The target is a bacterial protein containing a heme-degrading domain. The site is a mostly helical surface formed by its N-terminal helix and a helix near its C-terminus, and the binder is a nanobody.

Target sequence: MDAQVDMLLAQESKLQFSSFSFEDGVSVGLDLLDRARLDKLPVVVDVFAYGQQLFHAALPRSQADNGEWVARKRRTVLRFSHSSLYMGTYCKSIGMELDQKYYLPPCTYASQGGGFPILLRDGGVIGVVTVSGLAEEDDHALVVAALEAHLTKQQ

Starting nanobody: QVQLVEYGGGSVQAGGYLRLSCVASGSTDSIQWMGWYRQAPGKERELVASIFSNGITYYADSVKGRFTISRDNAKNTVYLQMNSLKPEDTAVYYCAAVLSYGLRKSYWGQGTQVTVSS

Structure prediction before any mutation:
Amino acid sequence: MDAQVDMLLAQESKLQFSSFSFEDGVSVGLDLLDRARLDKLPVVVDVFAYGQQLFHAALPRSQADNGEWVARKRRTVLRFSHSSLYMGTYCKSIGMELDQKYYLPPCTYASQGGGFPILLRDGGVIGVVTVSGLAEEDDHALVVAALEAHLTKQQ
Amino acid sequence: QVQLVEYGGGSVQAGGYLRLSCVASGSTDSIQWMGWYRQAPGKERELVASIFSNGITYYADSVKGRFTISRDNAKNTVYLQMNSLKPEDTAVYYCAAVLSYGLRKSYWGQGTQVTVSS
Repeated sequence: MDAQVDMLLAQESKLQFSSFSFEDGVSVGLDLLDRARLDKLPVVVDVFAYGQQLFHAALPRSQADNGEWVARKRRTVLRFSHSSLYMGTYCKSIGMELDQKYYLPPCTYASQGGGFPILLRDGGVIGVVTVSGLAEEDDHALVVAALEAHLTKQQ
Repeated sequence: QVQLVEYGGGSVQAGGYLRLSCVASGSTDSIQWMGWYRQAPGKERELVASIFSNGITYYADSVKGRFTISRDNAKNTVYLQMNSLKPEDTAVYYCAAVLSYGLRKSYWGQGTQVTVSS
């Protein structure tokens, strides 16, 4: 039994907002940017909500390919309503690849961490916060840290 | 590497209480999340309660209001206070941990038996 799957579901349960405005999206993006700049991380940061990109920044030493990874992680989150790390971890726990289990076209979706749903307590998934440029668990952790901080501030 | 050891299991009458502890050793600074699971004979292991390193908790519906999870960071120990115990709570209870960085493995204790007689 892999407790990481259970941990990731618990994380989604706790990181839910009563409301999430365009300003919240920009604020989360700015917090991620500040965190990444402090540690000189070569990442791309993206906040997408309500059908559009609310924030996007590419830091020094990130690459255009990181932007493609952002898009793949976002598609996974929007399609499955779970973080991209959860989807990869779950599929691995049952011995399958994401593309294989769900009949997905190759190179379109990501099973790597770094995309996390913006969840409304009463409304479901309305967007995605995404980081690309580090190891998948580190991309995921950075996104979660920013969402946790924002949720604490909003309450 | 993290090692987990459970303490506090035993036998108790329905309506009673027990307090389980899970002591973590090794690379404990990287622990992000700890959970208590239980497994009754012939049943699947289920998550009962969990706690993140920042103190955020989760409880299964079957134990809400009766069980409380807490953490003592100075002792690297997580507790499960189990009140108003029922025969249905009879199981082997396991502690688990998930780490933060670069680690994709979960760690498990060996389990401690809890028996609740009617």

Residues are numbered sequentially along each chain, without an antibody numbering scheme. Every structure and effect on binding here is a computed estimate, and none has been measured.

In the starting model, the nanobody's Gln32, Trp33, Phe52 and Val98 gather around target Met7. Its Tyr37 hydrogen-bonds to target Asp6, Ile56 rests against target Lys14, and Arg104 reaches target Glu136 and Glu137. Each round modifies the working design, the best one so far.

## Round 1: CDR2

Should we expect F52Y to leave binding intact, or change it?

Prediction: Change it, for the worse.

The binder's Phe52 lies against target Met7, Ala10 and Gln11. Tyrosine adds only a hydroxyl, yet the variant cannot be placed reliably on the target. That polar tip may find neither room nor a partner here. Phe52 stays.

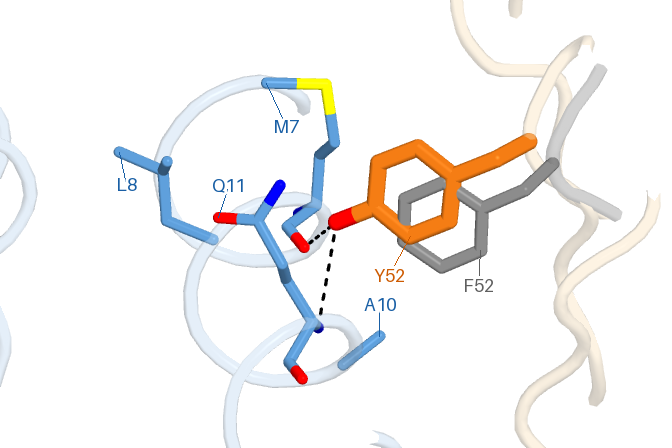
F52Y beside target Met7, Ala10 and Gln11, with the old side chain gray, the new one orange and target residues blue. Here and below, any dashes link polar atoms that lie close in one sampled model; the text goes by what most predictions agree on, which may be fewer bonds.

## Round 2: CDR1 and CDR3

How does Q32Y + R104F fare against the working design?

Prediction: It fares better.

Tyr32 keeps glutamine's contact with target Met7 and adds hydrogen bonds to Gln11, Lys14 and Glu148. Arg104 has salt bridges to target Glu136 and Glu137, but also sits near the like-charged Lys92. Phe104 gives up both attraction and repulsion, settling against target Met7, Leu85 and Glu137 while its backbone hydrogen-bonds to Gln4. Binder Leu47 also gains contact with target Asp6. Either substitution could account for the gain, and both are carried forward.

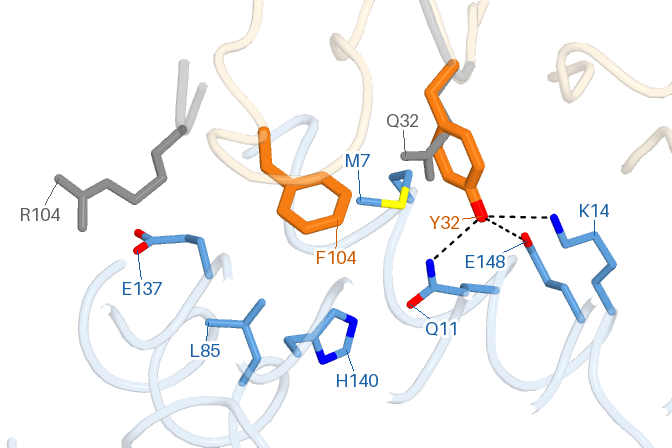
Q32Y + R104F near target Met7, Gln11, Leu85, Glu137 and Glu148, with the old binder laid onto the new pose.

## Round 3: CDR1 and CDR3

Would Y32R + Y101H tighten or loosen the grip on the target?

Prediction: Loosen it considerably.

No dependable pose emerges. Tyr101 has no steady target contact to lose, whereas Tyr32 supplies a ring against target Met7 and several hydrogen bonds. Replacing that ring with flexible, charged arginine is the likelier cause, though the pair leaves this unproven. Neither is kept.

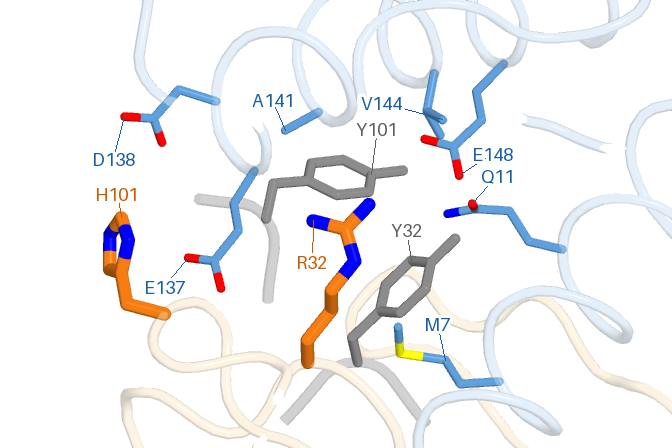
Y32R + Y101H with target Met7, Gln11, Glu137 and Glu148.

## Round 4: CDR3

Should L103H + S106L go forward into affinity maturation?

Prediction: No; it seems to undermine binding severely.

The binder's Leu103 only grazes target Glu137, and Ser106 lightly meets target Ala3 and Gln4. The variant has no trustworthy placement. Leucine may crowd the start of the target's helix, or histidine may disturb the binder's loop.

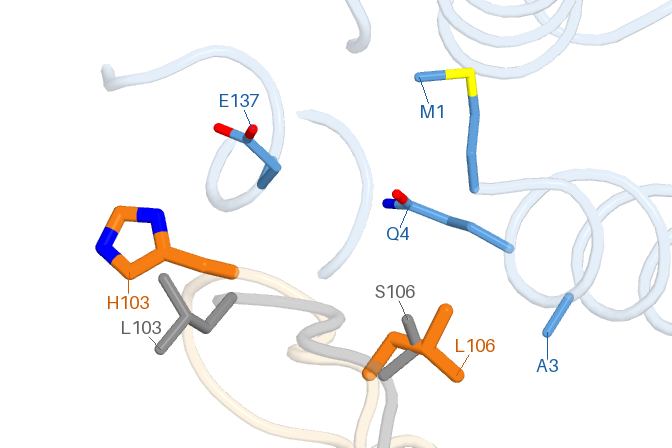
L103H + S106L near target Ala3, Gln4 and Glu137.

## Round 5: CDR2

Is Y58F likely to change binding or leave it alone?

Prediction: Change it, for the better.

The substitution removes a hydroxyl and leaves a more hydrophobic ring. Neither side chain holds a steady contact with the target in these models, so the contacts do not explain the gain. Phe58 joins the working design.

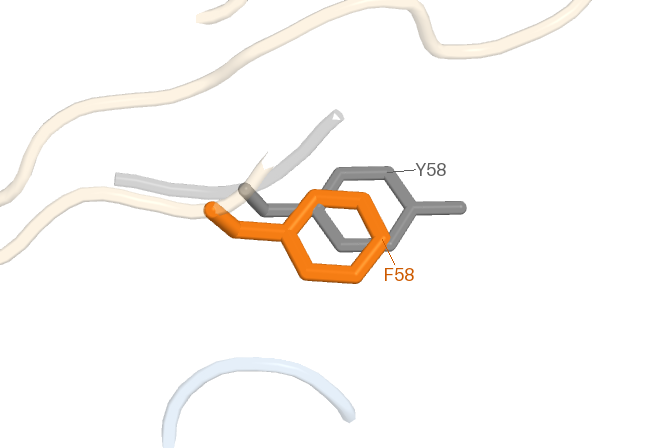
Y58F, with no target residue close enough to be drawn.

## Round 6: CDR3

How does F104V compare with the working design?

Prediction: It fares worse.

Valine preserves the backbone hydrogen bond to target Gln4 but loses the ring's contacts with Leu85, Glu136 and Glu137. Binder Tyr37 picks up target Ala3, evidently too little to compensate. Hydrophobicity alone seems insufficient at 104 without the reach of a larger side chain. Phe104 remains.

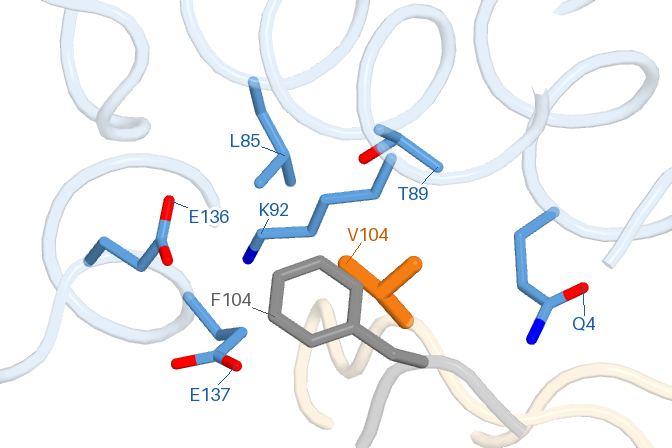
F104V among target Gln4, Leu85, Glu136 and Glu137.

## Round 7: CDR1

Does D29F strengthen or weaken the hold on the target?

Prediction: It weakens it greatly.

Neither aspartate nor phenylalanine at binder position 29 touches the target consistently. Swapping a charge for a bulky ring might alter the loop, but the contacts offer no explanation. The working design keeps Asp29.

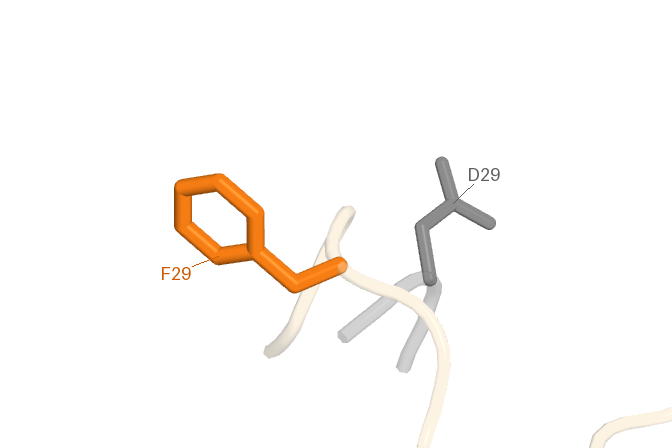
D29F, with the old binder laid onto the new pose and no target residue near enough to draw.

## Round 8: CDR3

Does G102Q belong in the working design?

Prediction: No; it seems to weaken binding.

The binder's Gly102 brushes target Glu137, while glutamine finds no lasting partner, although binder Tyr37 gains target Ala3. Glycine permits backbone shapes that other residues resist, and this loop may rely on one.

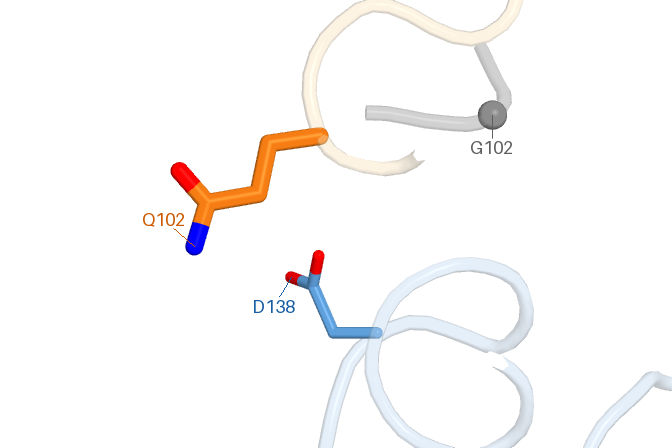
G102Q near target Asp138, with the old binder laid onto the new pose.

## Round 9: CDR2 and CDR3

What should we expect I56L + A96V + G102L to do to binding?

Prediction: Change it, much for the worse.

Leu56 loses isoleucine's contact with target Lys14 and only skims Glu148. Val96, like alanine, just reaches target Ala3, and Leu102 makes glancing contact with target Gln4 and Glu137. Binder Asn54 gains a hydrogen bond to target Glu148, and Leu103 engages target Gln4 and Glu137. However, three established binder-to-target contacts disappear: Trp33 with Asp6, Phe52 with Lys14, and Val98 with Met7. Central packing seems to be traded for peripheral contacts, with no single substitution clearly responsible. All three are dropped.

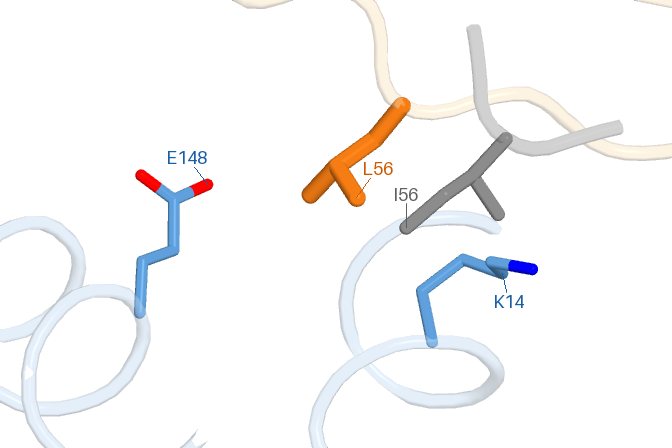
I56L beside target Lys14 and Glu148.

## Round 10: all three CDRs

How does D29F + N54D + F104Y fare against the working design?

Prediction: It fares better.

Asn54 has only a faint contact with target Lys14, whereas negatively charged Asp54 forms a salt bridge with it. Tyr104 keeps a ring against target Leu85 and Glu137 and meets Met7, though the Glu136 contact and the backbone bond to Gln4 drop out. Phe29 still has no steady partner.

The salt bridge is a plausible cause, but it is not tested alone. All three are carried forward, including D29F, which does badly by itself in round 7: membership in a successful set does not show that a substitution helps.

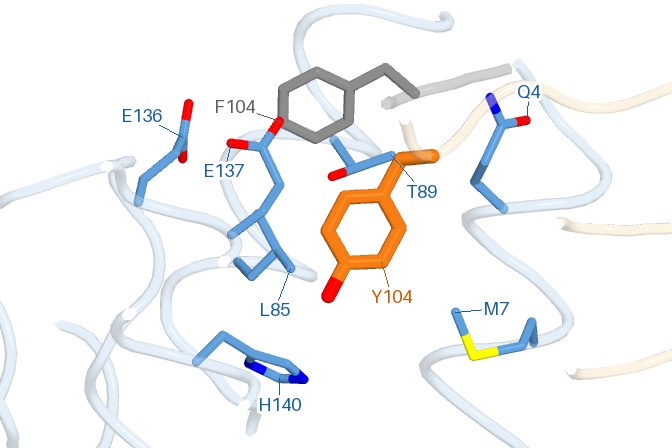
F104Y among target Gln4, Met7, Leu85, Glu137 and His140.

## Round 11: CDR2 and CDR3

Would F58R + Y101R tighten or loosen the grip?

Prediction: Loosen it sharply.

In the current working design, Phe58 lies against target Ala10, Ser13 and Lys14, and arginine loses all of these contacts. Arg101, replacing a tyrosine with no steady partner, comes near the like-charged target Arg35. The pose shifts, with binder Tyr104 gaining target Ala141 and Ser106 losing a hydrogen bond to target Gln4. Lost packing and repulsion may both contribute. The pair is discarded.

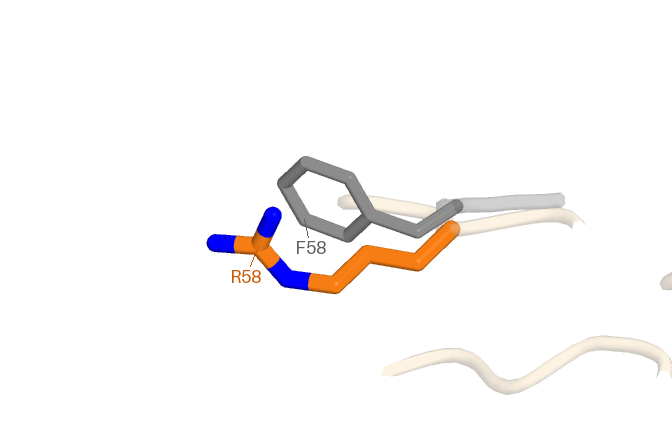
F58R, with the old binder laid onto the new pose and no target residue within drawing range.

## Round 12: CDR1

Should W33D be taken into affinity maturation?

Prediction: No; it seems to damage binding badly.

The binder's Trp33 covers target Asp6 and Met7, and with aspartate the complex has no reliable arrangement. The substitution probably hurts twice, removing a broad ring and placing negative charge beside the target's own Asp6.

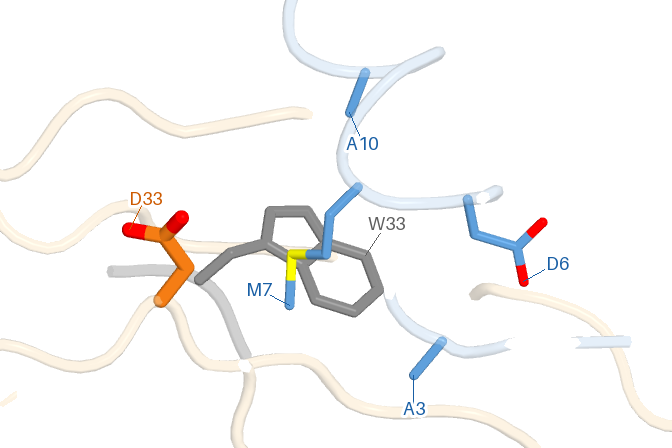
W33D facing target Ala3, Asp6, Met7 and Ala10.

## Round 13: CDR2 and CDR3

Will D54W + V98W preserve binding or alter it?

Prediction: Alter it, greatly for the worse.

The variant cannot be docked with any certainty. Tryptophan at 54 cannot form the salt bridge to target Lys14, and at 98 it may overfill the space where valine meets target Ala3 and Met7. Either could be responsible, and neither is retained.

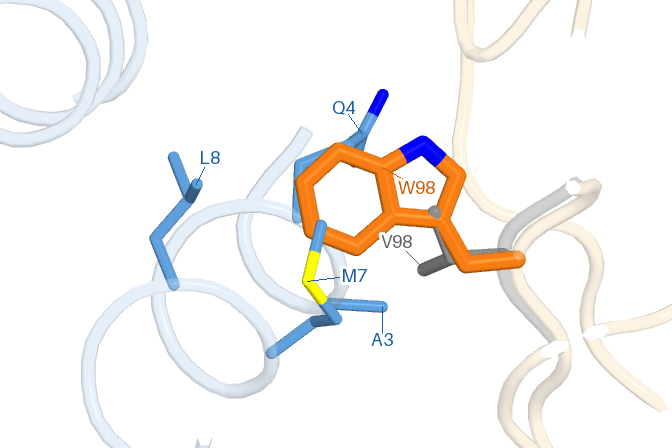
V98W near target Ala3, Gln4, Met7 and Leu8, with the variant laid onto the earlier design's pose.

## Round 14: CDR2 and CDR3

How does D54L + Y104F measure up to the working design?

Prediction: It fares far worse.

No convincing pose is found. Leu54 removes the charge that pairs with target Lys14, while Phe104 removes a hydroxyl from the ring lying against target Met7, Leu85 and Glu137. Since phenylalanine serves well at 104 in earlier designs, suspicion falls on Leu54, though the two are not separated. Asp54 and Tyr104 stay.

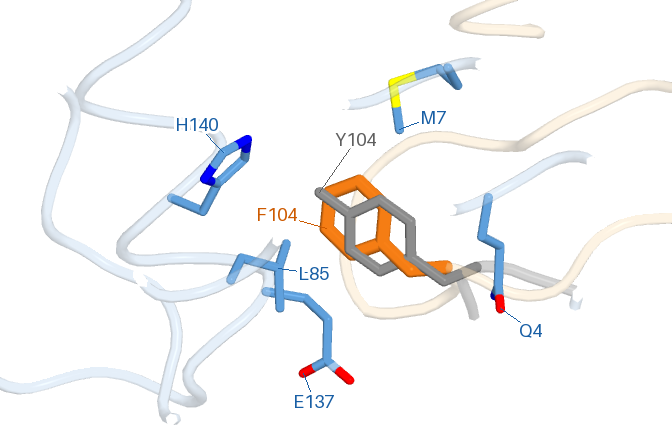
Y104F beside target Met7, Leu85, Glu137 and His140.

## Round 15: CDR2

Does S50L make the grip firmer or looser?

Prediction: Much looser.

The binder's Ser50 makes only slight contact with target Ala10, and the leucine variant has no credible placement. A light contact need not mean spare room: the larger side chain may keep the helix from seating. Ser50 is retained.

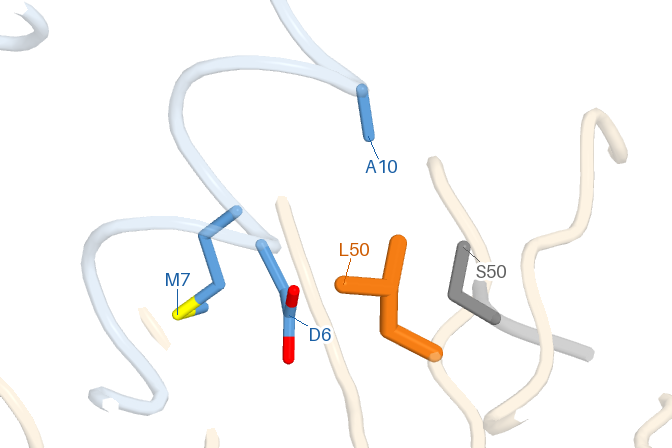
S50L opposite target Asp6, Met7 and Ala10.

## Round 16: CDR3

Should Y101D go into the working design?

Prediction: Yes; it seems to boost binding.

Neither tyrosine nor aspartate has a steady target partner here. Binder Val98 even loses contact with target Ala3, and Ser106 loses its hydrogen bond to target Gln4. An effect on loop shape or overall charge is possible, but the contacts leave the gain unexplained. Asp101 is carried forward.

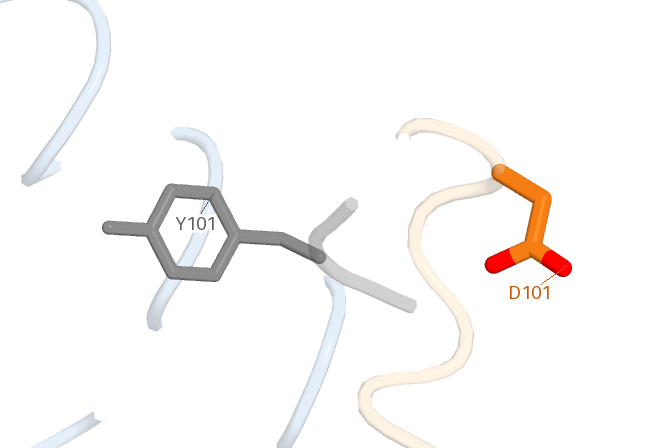
Y101D, with the old binder laid onto the new pose and no target residue close enough to show.

## Round 17: CDR1 and CDR2

Should we expect Y32E + I56L to leave binding intact?

Prediction: No, it changes it for the worse.

Glu32 loses tyrosine's contact with target Met7 and its hydrogen bonds to Gln11 and Glu148, and brings a negative charge close to Glu148. Leu56 preserves isoleucine's contact with target Lys14, and binder Val98 regains target Ala3. The contacts therefore point toward Glu32, without isolating it. Both substitutions are set aside.

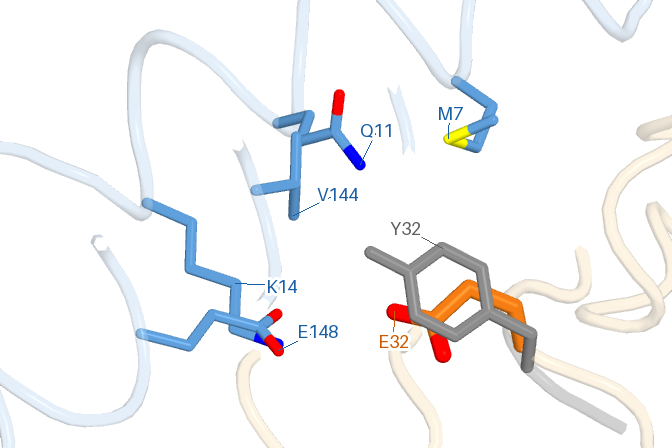
Y32E near target Met7, Gln11, Lys14 and Glu148.

## What the predictions favor

The best design overall is that of round 16, carrying D29F + Q32Y + N54D + Y58F + Y101D + R104Y. It is predicted to bind far better than the start, with a confidently modelled interface.

Final nanobody: QVQLVEYGGGSVQAGGYLRLSCVASGSTFSIYWMGWYRQAPGKERELVASIFSDGITFYADSVKGRFTISRDNAKNTVYLQMNSLKPEDTAVYYCAAVLSDGLYKSYWGQGTQVTVSS

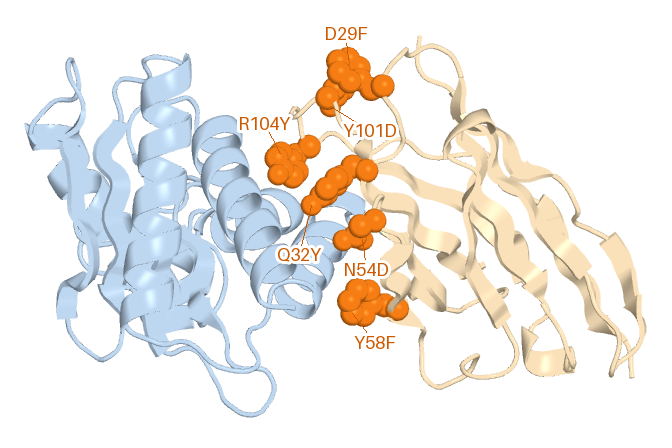
The final complex, with the target pale blue, the binder pale orange and side chains that differ from the start as orange spheres.

The predictions favor a binder that surrounds target Met7 with Tyr32, Trp33, compact Val98 and an aromatic ring at 104. Tyr32 also hydrogen-bonds to target Gln11 and Glu148, while Tyr104 reaches target Glu137 and His140 and bonds through its backbone to Gln4. Around target Ala10 and Lys14, the preferred residues are nonpolar Phe52, Ile56 and Phe58, with Asp54 supplying a complementary charge. Framework residues Tyr37, Leu47 and Trp108, together with Ser106, hold the start of the target's helix at Ala3, Gln4 and Asp6.

The models discourage a hydroxyl on the ring at binder position 52, aspartate at 33, valine at 104, leucine at 50 and replacement of Gly102. On the weaker evidence of combined substitutions, they also discourage charge at 32, arginine at 58 or 101, hydrophobic residues at 54 and extra bulk at 98 or 106. Asp101 is favored for reasons the contacts do not reveal, and Phe29 has no demonstrated benefit of its own.